Researcher: A phenylalanine on one of the target's helices lies at the heart of this site, with three nanobody side chains gathered against it. The target is an NAD(P)-binding domain-containing protein from Sphingobacteriaceae, possibly just one domain of it.

The target sequence is MRIGIIGLGDMGKLYAKAFSKAGYTVCGCDMPVNRERLEDELNPLGITLMDDGKDVSRVSDLIIYSVEADKLEQVVAQYGPATKYGAIVAGQTSVKHPEIAIFEKYLPADAQIITFHA

The starting nanobody is QVQLVESGGGLAQAGGSLRLSCAASGRIFFLAEMAWFRQPPGKEREFVAAGTVSSGSTYYADSVKGRFTISRDNAKNTVYLQMNSLKPEDTAVYYCAASLLPLGGLPEFYVYWGQGTQVTVSS

Modelled complex:
Amino acid sequence: MRIGIIGLGDMGKLYAKAFSKAGYTVCGCDMPVNRERLEDELNPLGITLMDDGKDVSRVSDLIIYSVEADKLEQVVAQYGPATKYGAIVAGQTSVKHPEIAIFEKYLPADAQIITFHA
Amino acid sequence: QVQLVESGGGLAQAGGSLRLSCAASGRIFFLAEMAWFRQPPGKEREFVAAGTVSSGSTYYADSVKGRFTISRDNAKNTVYLQMNSLKPEDTAVYYCAASLLPLGGLPEFYVYWGQGTQVTVSS
């Protein structure tokens, strides 16, 4: 079971660390400018940084988008089409309606879309 | 679409024991954590215990530590709550919940909930 985190800001790092501590294989991606700093912080915790969010999408069984709400559509449009068949995709934002519509627009039809909040 | 079904609730006397079960059923799904919450009469729902699916790590509310034990049957997607040394303040509806995140204790991260089972502990 592979966990992919797209966006490694404060909340994305929290999720990545929690899953790694729980014994899952974890990868993630962020902006190239943050790559070296994030590798220094996260590689010792067993979390793999990938150059391309499409690679995160191709290998992950559960994908968490942890990006700002105003950037979500742009990021999902870029990385979502590469989503592995049957993968579970989740967002962290509280704005449920725009998030679900974005995922439905760009993800493969067999992706299972969920949200973290009820 | 996961369904959670609790069982094992009922009446107990103070100092007694009960064992709750929660069976998860449904098609293909990922669960990182299963947990028990409870809602005492007239109070908000509160965390009781959680266990991670992968590592078997467990977490307990302070009020139940040493008295309650959460366990999981990996083959059956079933979680148990062994409740020993029961007290009247343990009286509540007990809910099973499941989460995609192994963050423990925060009800907003649990996406699946059972209907609950009543536990009543008399003096």

Numbering is sequential along each chain and follows no antibody scheme. How do the two fit together?

Modeller: Every structure and every verdict on binding here is computed, not measured. That phenylalanine is the target's F19, met by the binder's F30 in CDR1 and by L101 and P102 in CDR3. The binder's L100 covers target I114 and F116, while S54 in CDR2 hydrogen-bonds to the backbone of target A22. Each step is compared with the reference, the best design so far.

Researcher: What does L103Y do in CDR3?

Modeller: The predicted effect is positive. Leucine lies against target L14, Y15 and A18, whereas tyrosine sits further along the helix, on K21 and A22. Its ring may suit the flat surface offered by an alanine and the carbon stretch of a lysine. Binder L101 also gains target A18, while V111 loses target F116. This becomes the reference.

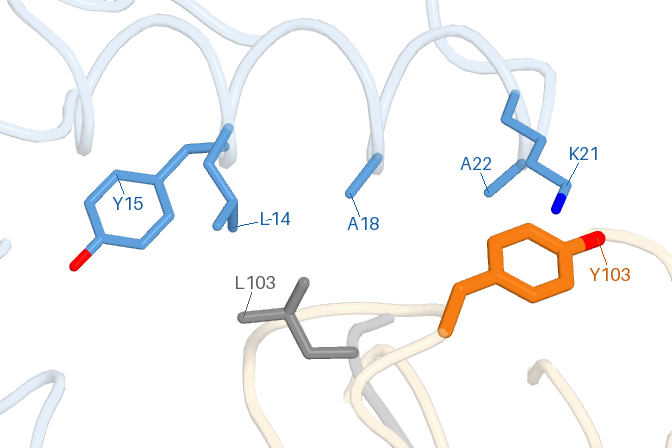
L103Y with target L14, Y15, A18, K21 and A22, showing the old side chain in gray, the new one in orange and target residues in blue. Only one of the repeated predictions is pictured each time, with dashes for its possible hydrogen bonds; the discussion ignores those that don't recur across predictions.

Researcher: And F109M, in the same loop?

Modeller: It is far less likely to bind, by the model, so F109 stays. In the reference the ring only grazes target M11, yet with methionine no reliable complex emerges. So light a contact does not explain the drop.

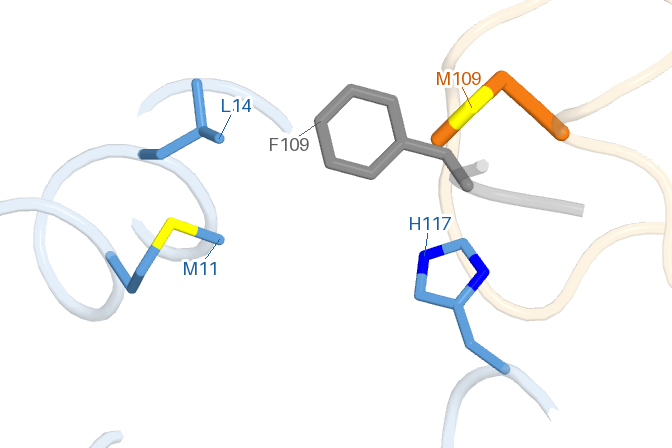
F109M with target M11, L14 and H117.

Researcher: How does P102M fare?

Modeller: The predicted effect is strongly negative, and proline is kept. It nestles against target A18, F19 and A22, while the methionine variant has no dependable placement. Proline is compact and restricts the backbone, so a long, flexible replacement may both crowd the helix and loosen CDR3.

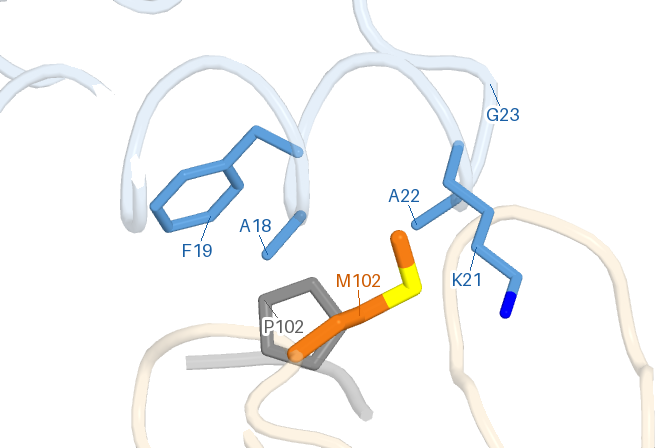
P102M overlaid on the earlier design's pose, with target A18, F19, K21, A22 and G23.

Researcher: What about L100W together with Y110I?

Modeller: By the model, the pair is much less likely to bind, and both are dropped. Binder L100 rests on target I114 and F116, and Y110 just brushes target A118. With both changed, the docking is uncertain. Tryptophan might be too bulky there, but either substitution could be responsible.

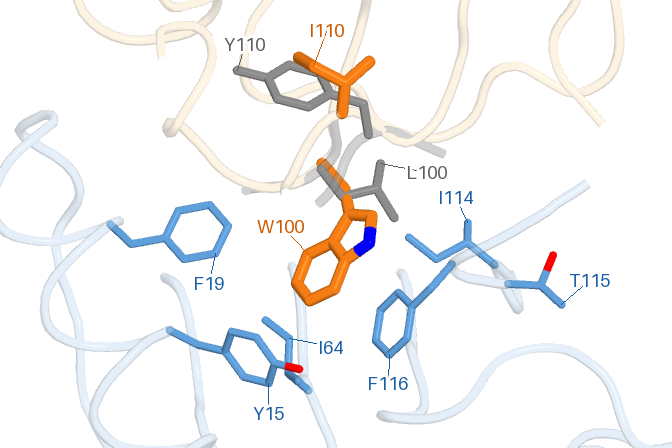
L100W and Y110I with target Y15, F19, I64, I114, T115 and F116.

Researcher: In CDR1, what happens with F29L?

Modeller: It has a large negative effect in the prediction. The phenylalanine leans on target Q112, in a strand, and the leucine version finds no convincing fit. Both side chains are hydrophobic, so that property alone seems insufficient here. F29 remains in the reference.

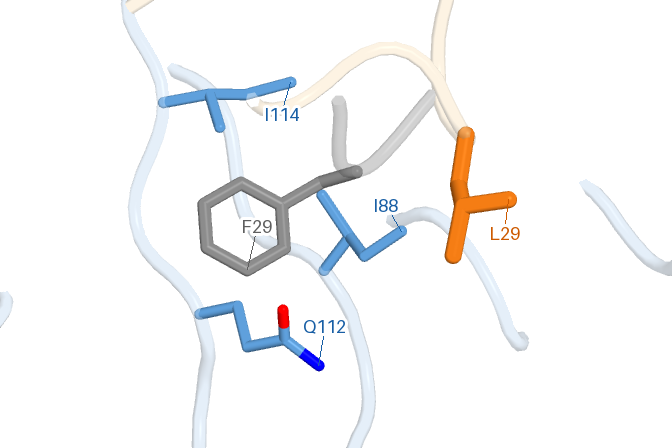
F29L overlaid on the earlier design's pose, with target I88, Q112 and I114.

Researcher: And L100P combined with E108L?

Modeller: The predicted effect is sharply negative, so neither carries forward. L100 covers target I114 and F116, E108 hardly reaches target H117, and the variant cannot be placed with confidence. Proline could shorten the reach and bend the loop, while leucine removes a charge. This step cannot separate the two.

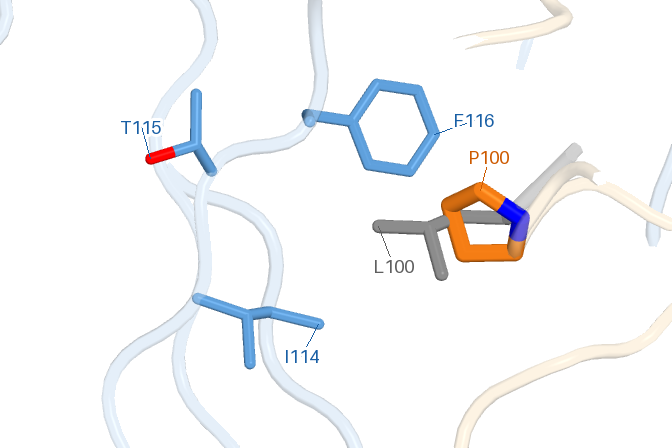
L100P overlaid on the earlier design's pose, with target I114, T115 and F116.

Researcher: What does the model make of Y103K?

Modeller: It becomes far less likely to bind, by the model, and tyrosine stays. The ring's contacts with target K21 and A22 give way to an unresolved binding mode. Lysine would bring a positive charge near K21 and offers less nonpolar surface than either tyrosine or leucine, which may be why it trails both.

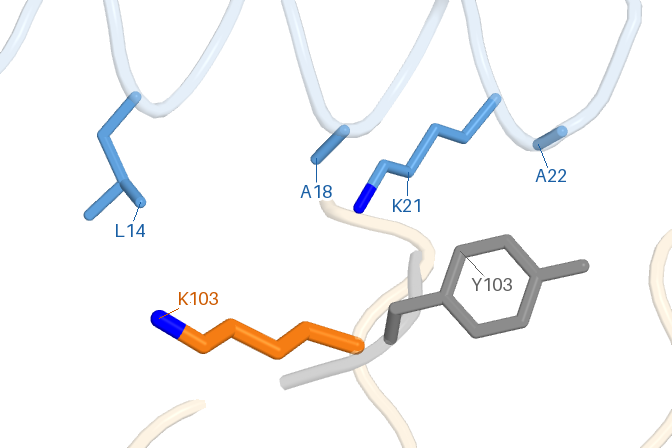
Y103K with target L14, A18, K21 and A22.

Researcher: How about F30L?

Modeller: Here the predicted effect is heavily negative, so F30 is retained. Its ring sits among target M1, F19, Y24 and L62, and with leucine no trustworthy arrangement appears. This hydrophobic patch, with two aromatic residues of its own, probably needs the breadth of a ring to fill it.

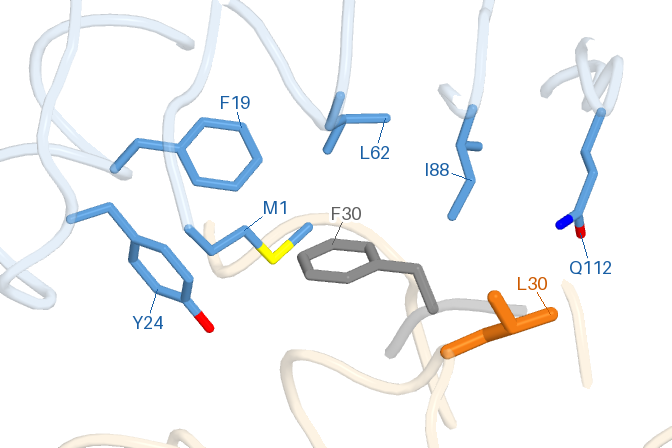
F30L with target M1, F19, Y24, L62, I88 and Q112.

Researcher: And S54Q with Y110L?

Modeller: That combination is much less likely to bind, by the model, and is set aside. Binder S54 hydrogen-bonds to the backbone of target A22 and lies against Y24, while Y110 skims target A118. The variant has no settled position. Glutamine may be too long for serine's close bond, but the loss of Y110 could matter too.

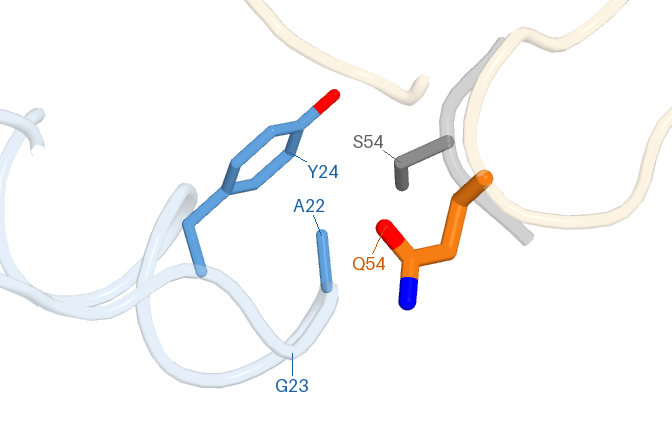
S54Q with target A22, G23 and Y24.

Researcher: What comes of T52V in CDR2?

Modeller: This one is more likely to bind, by the model. Threonine has no consistent target contact, while valine lightly touches target A22. The substitution swaps a hydroxyl for a methyl and keeps the shape, which may suit a nonpolar neighbour, though the contact is too faint to explain much. V52 joins Y103 in the reference.

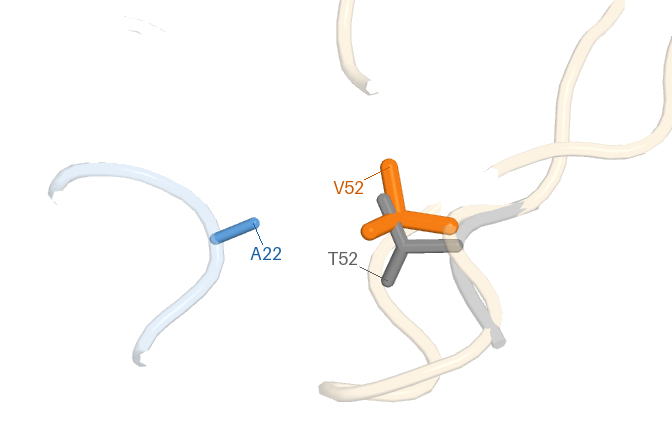
T52V with target A22.

Researcher: And L31I, back in CDR1?

Modeller: The predicted effect is neutral, so the reference stands. Neither leucine nor isoleucine keeps steady contact with the target. Elsewhere, binder F109 gains target M11 and V111 loses target A118, with no clear net consequence.

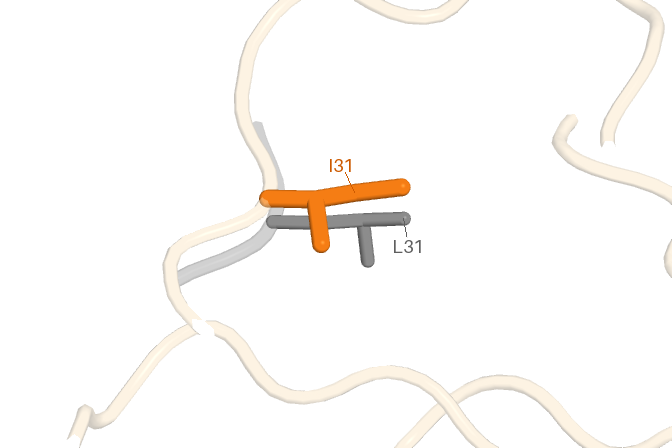
L31I, with no target residue near enough to be drawn.

Researcher: What does F109M do now that V52 is present?

Modeller: The predicted effect is negative, though milder than before, and F109 stays. In this reference the ring lies against target H117. Methionine holds no lasting contact, and binder V111 loses target H117 and A118 as well. The ring may help seat this part of CDR3 against the end of the target chain.

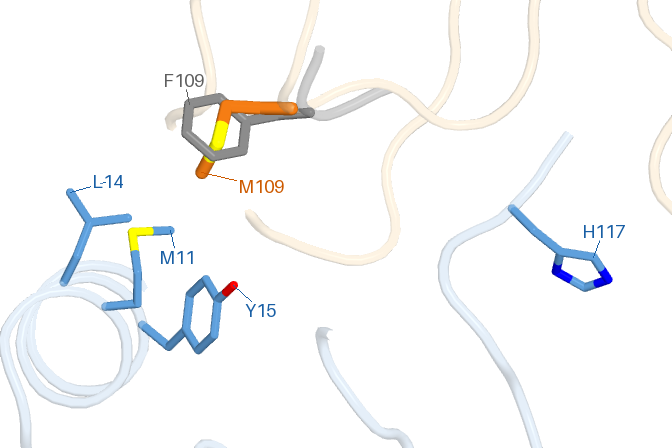
F109M with target M11, L14, Y15 and H117.

Researcher: How does L101Y compare?

Modeller: It is less likely to bind, by the model, so leucine is kept. L101 fits among target Y15, A18, F19 and F116. Tyrosine retains these and adds L14, while binder V111 trades target A118 for F116. Touching more residues need not mean fitting better: the larger ring or its polar hydroxyl may sit awkwardly in this hydrophobic space.

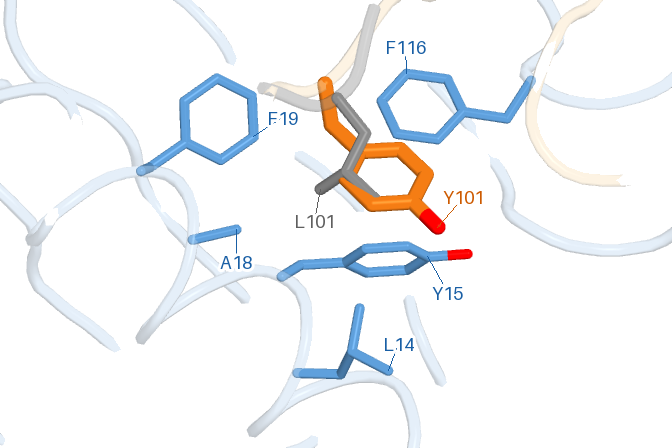
L101Y with target L14, Y15, A18, F19 and F116.

Researcher: And F29L on the present reference?

Modeller: Again the predicted effect is strongly negative, and leucine is discarded. The phenylalanine now contacts target I114 as well as Q112, while the leucine variant has no credible docking. The result thus holds with either threonine or valine at binder position 52.

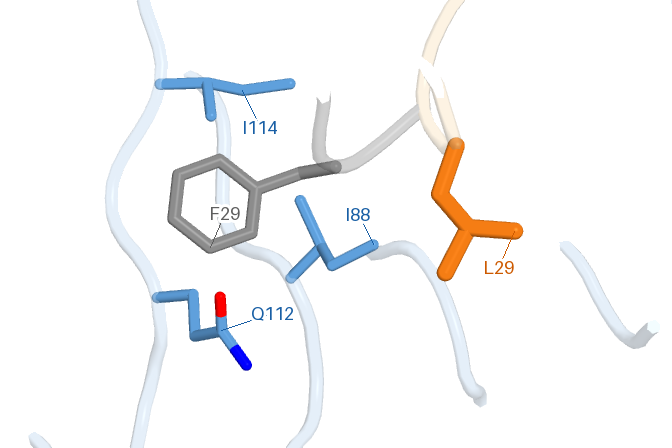
F29L overlaid on the earlier design's pose, with target I88, Q112 and I114.

Researcher: What about F29V together with L31I?

Modeller: The predicted effect is positive, and both enter the reference. V29 keeps target Q112 and I114 and adds I88. I31 still stays clear of the target, and binder V111 loses target A118. Since L31I alone is neutral, valine is the likelier contributor, although it never appears without I31. Given leucine's results, smaller size is not the whole explanation. Valine branches right next to the backbone, and that shape may fit these strands better.

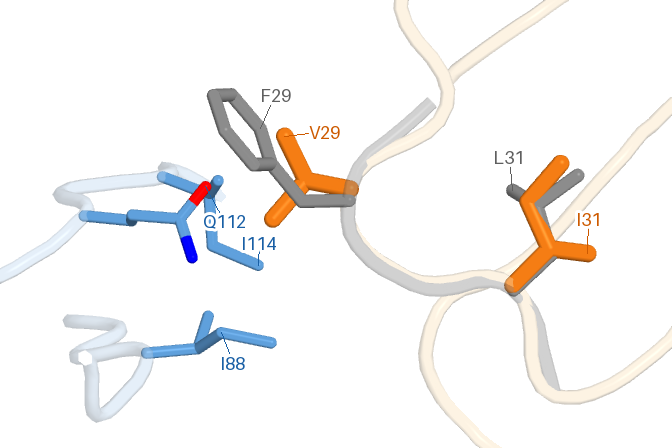
F29V and L31I with target I88, Q112 and I114.

Researcher: And V52R?

Modeller: By the model it is far less likely to bind, so valine remains. Its glancing touch on target A22 gives way to a complex with no well-defined geometry. Arginine is much longer than valine or threonine and carries a positive charge near target K21, so crowding or repulsion could be at work.

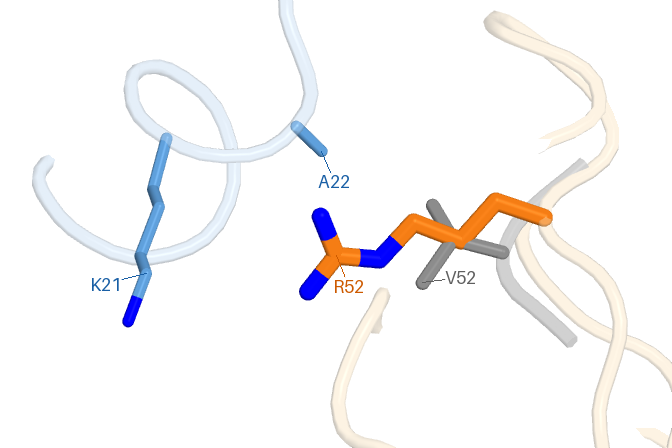
V52R with target K21 and A22.

Researcher: Which design comes out best overall?

Modeller: The one carrying F29V, L31I, T52V and L103Y. It is far more likely to bind than the start, by the model, with a moderately confident interface that also includes a hydrogen bond from binder R27 to target Q112.

Its sequence is QVQLVESGGGLAQAGGSLRLSCAASGRIVFIAEMAWFRQPPGKEREFVAAGVVSSGSTYYADSVKGRFTISRDNAKNTVYLQMNSLKPEDTAVYYCAASLLPYGGLPEFYVYWGQGTQVTVSS

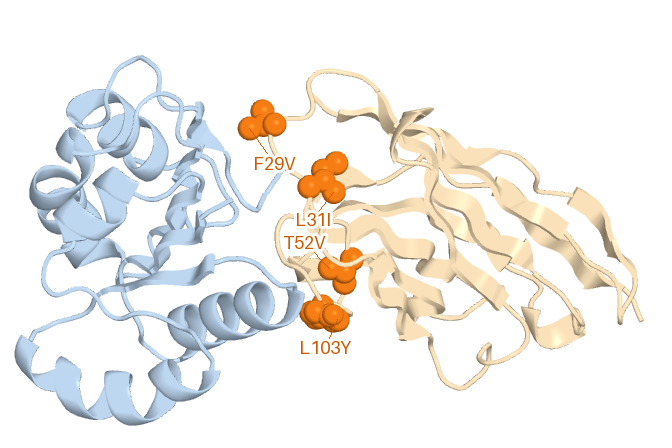
The whole final complex, with the target in pale blue, the binder in pale orange and side chains that differ from the start as orange spheres.

Researcher: So what does this target want from a binder?

Modeller: The predictions favor closely fitted, mostly nonpolar side chains around target F19. That means an aromatic ring at binder position 30 for the patch by target Y24 and L62, leucine at 101 and proline at 102 against the helix, and tyrosine at 103 over target K21 and A22. At the edges they favor valine at 29, seen only alongside I31, against target I88, Q112 and I114, a small nonpolar residue at 52, and phenylalanine at 109.

Binder L100, on target I114 and F116, and S54, with its bond to the target backbone, look worth keeping, as do E108 and Y110, though all are changed only in pairs. The predictions argue against positive charges at 52 or 103, larger side chains at 101 or 102, leucine at 29 or 30, and methionine at 109.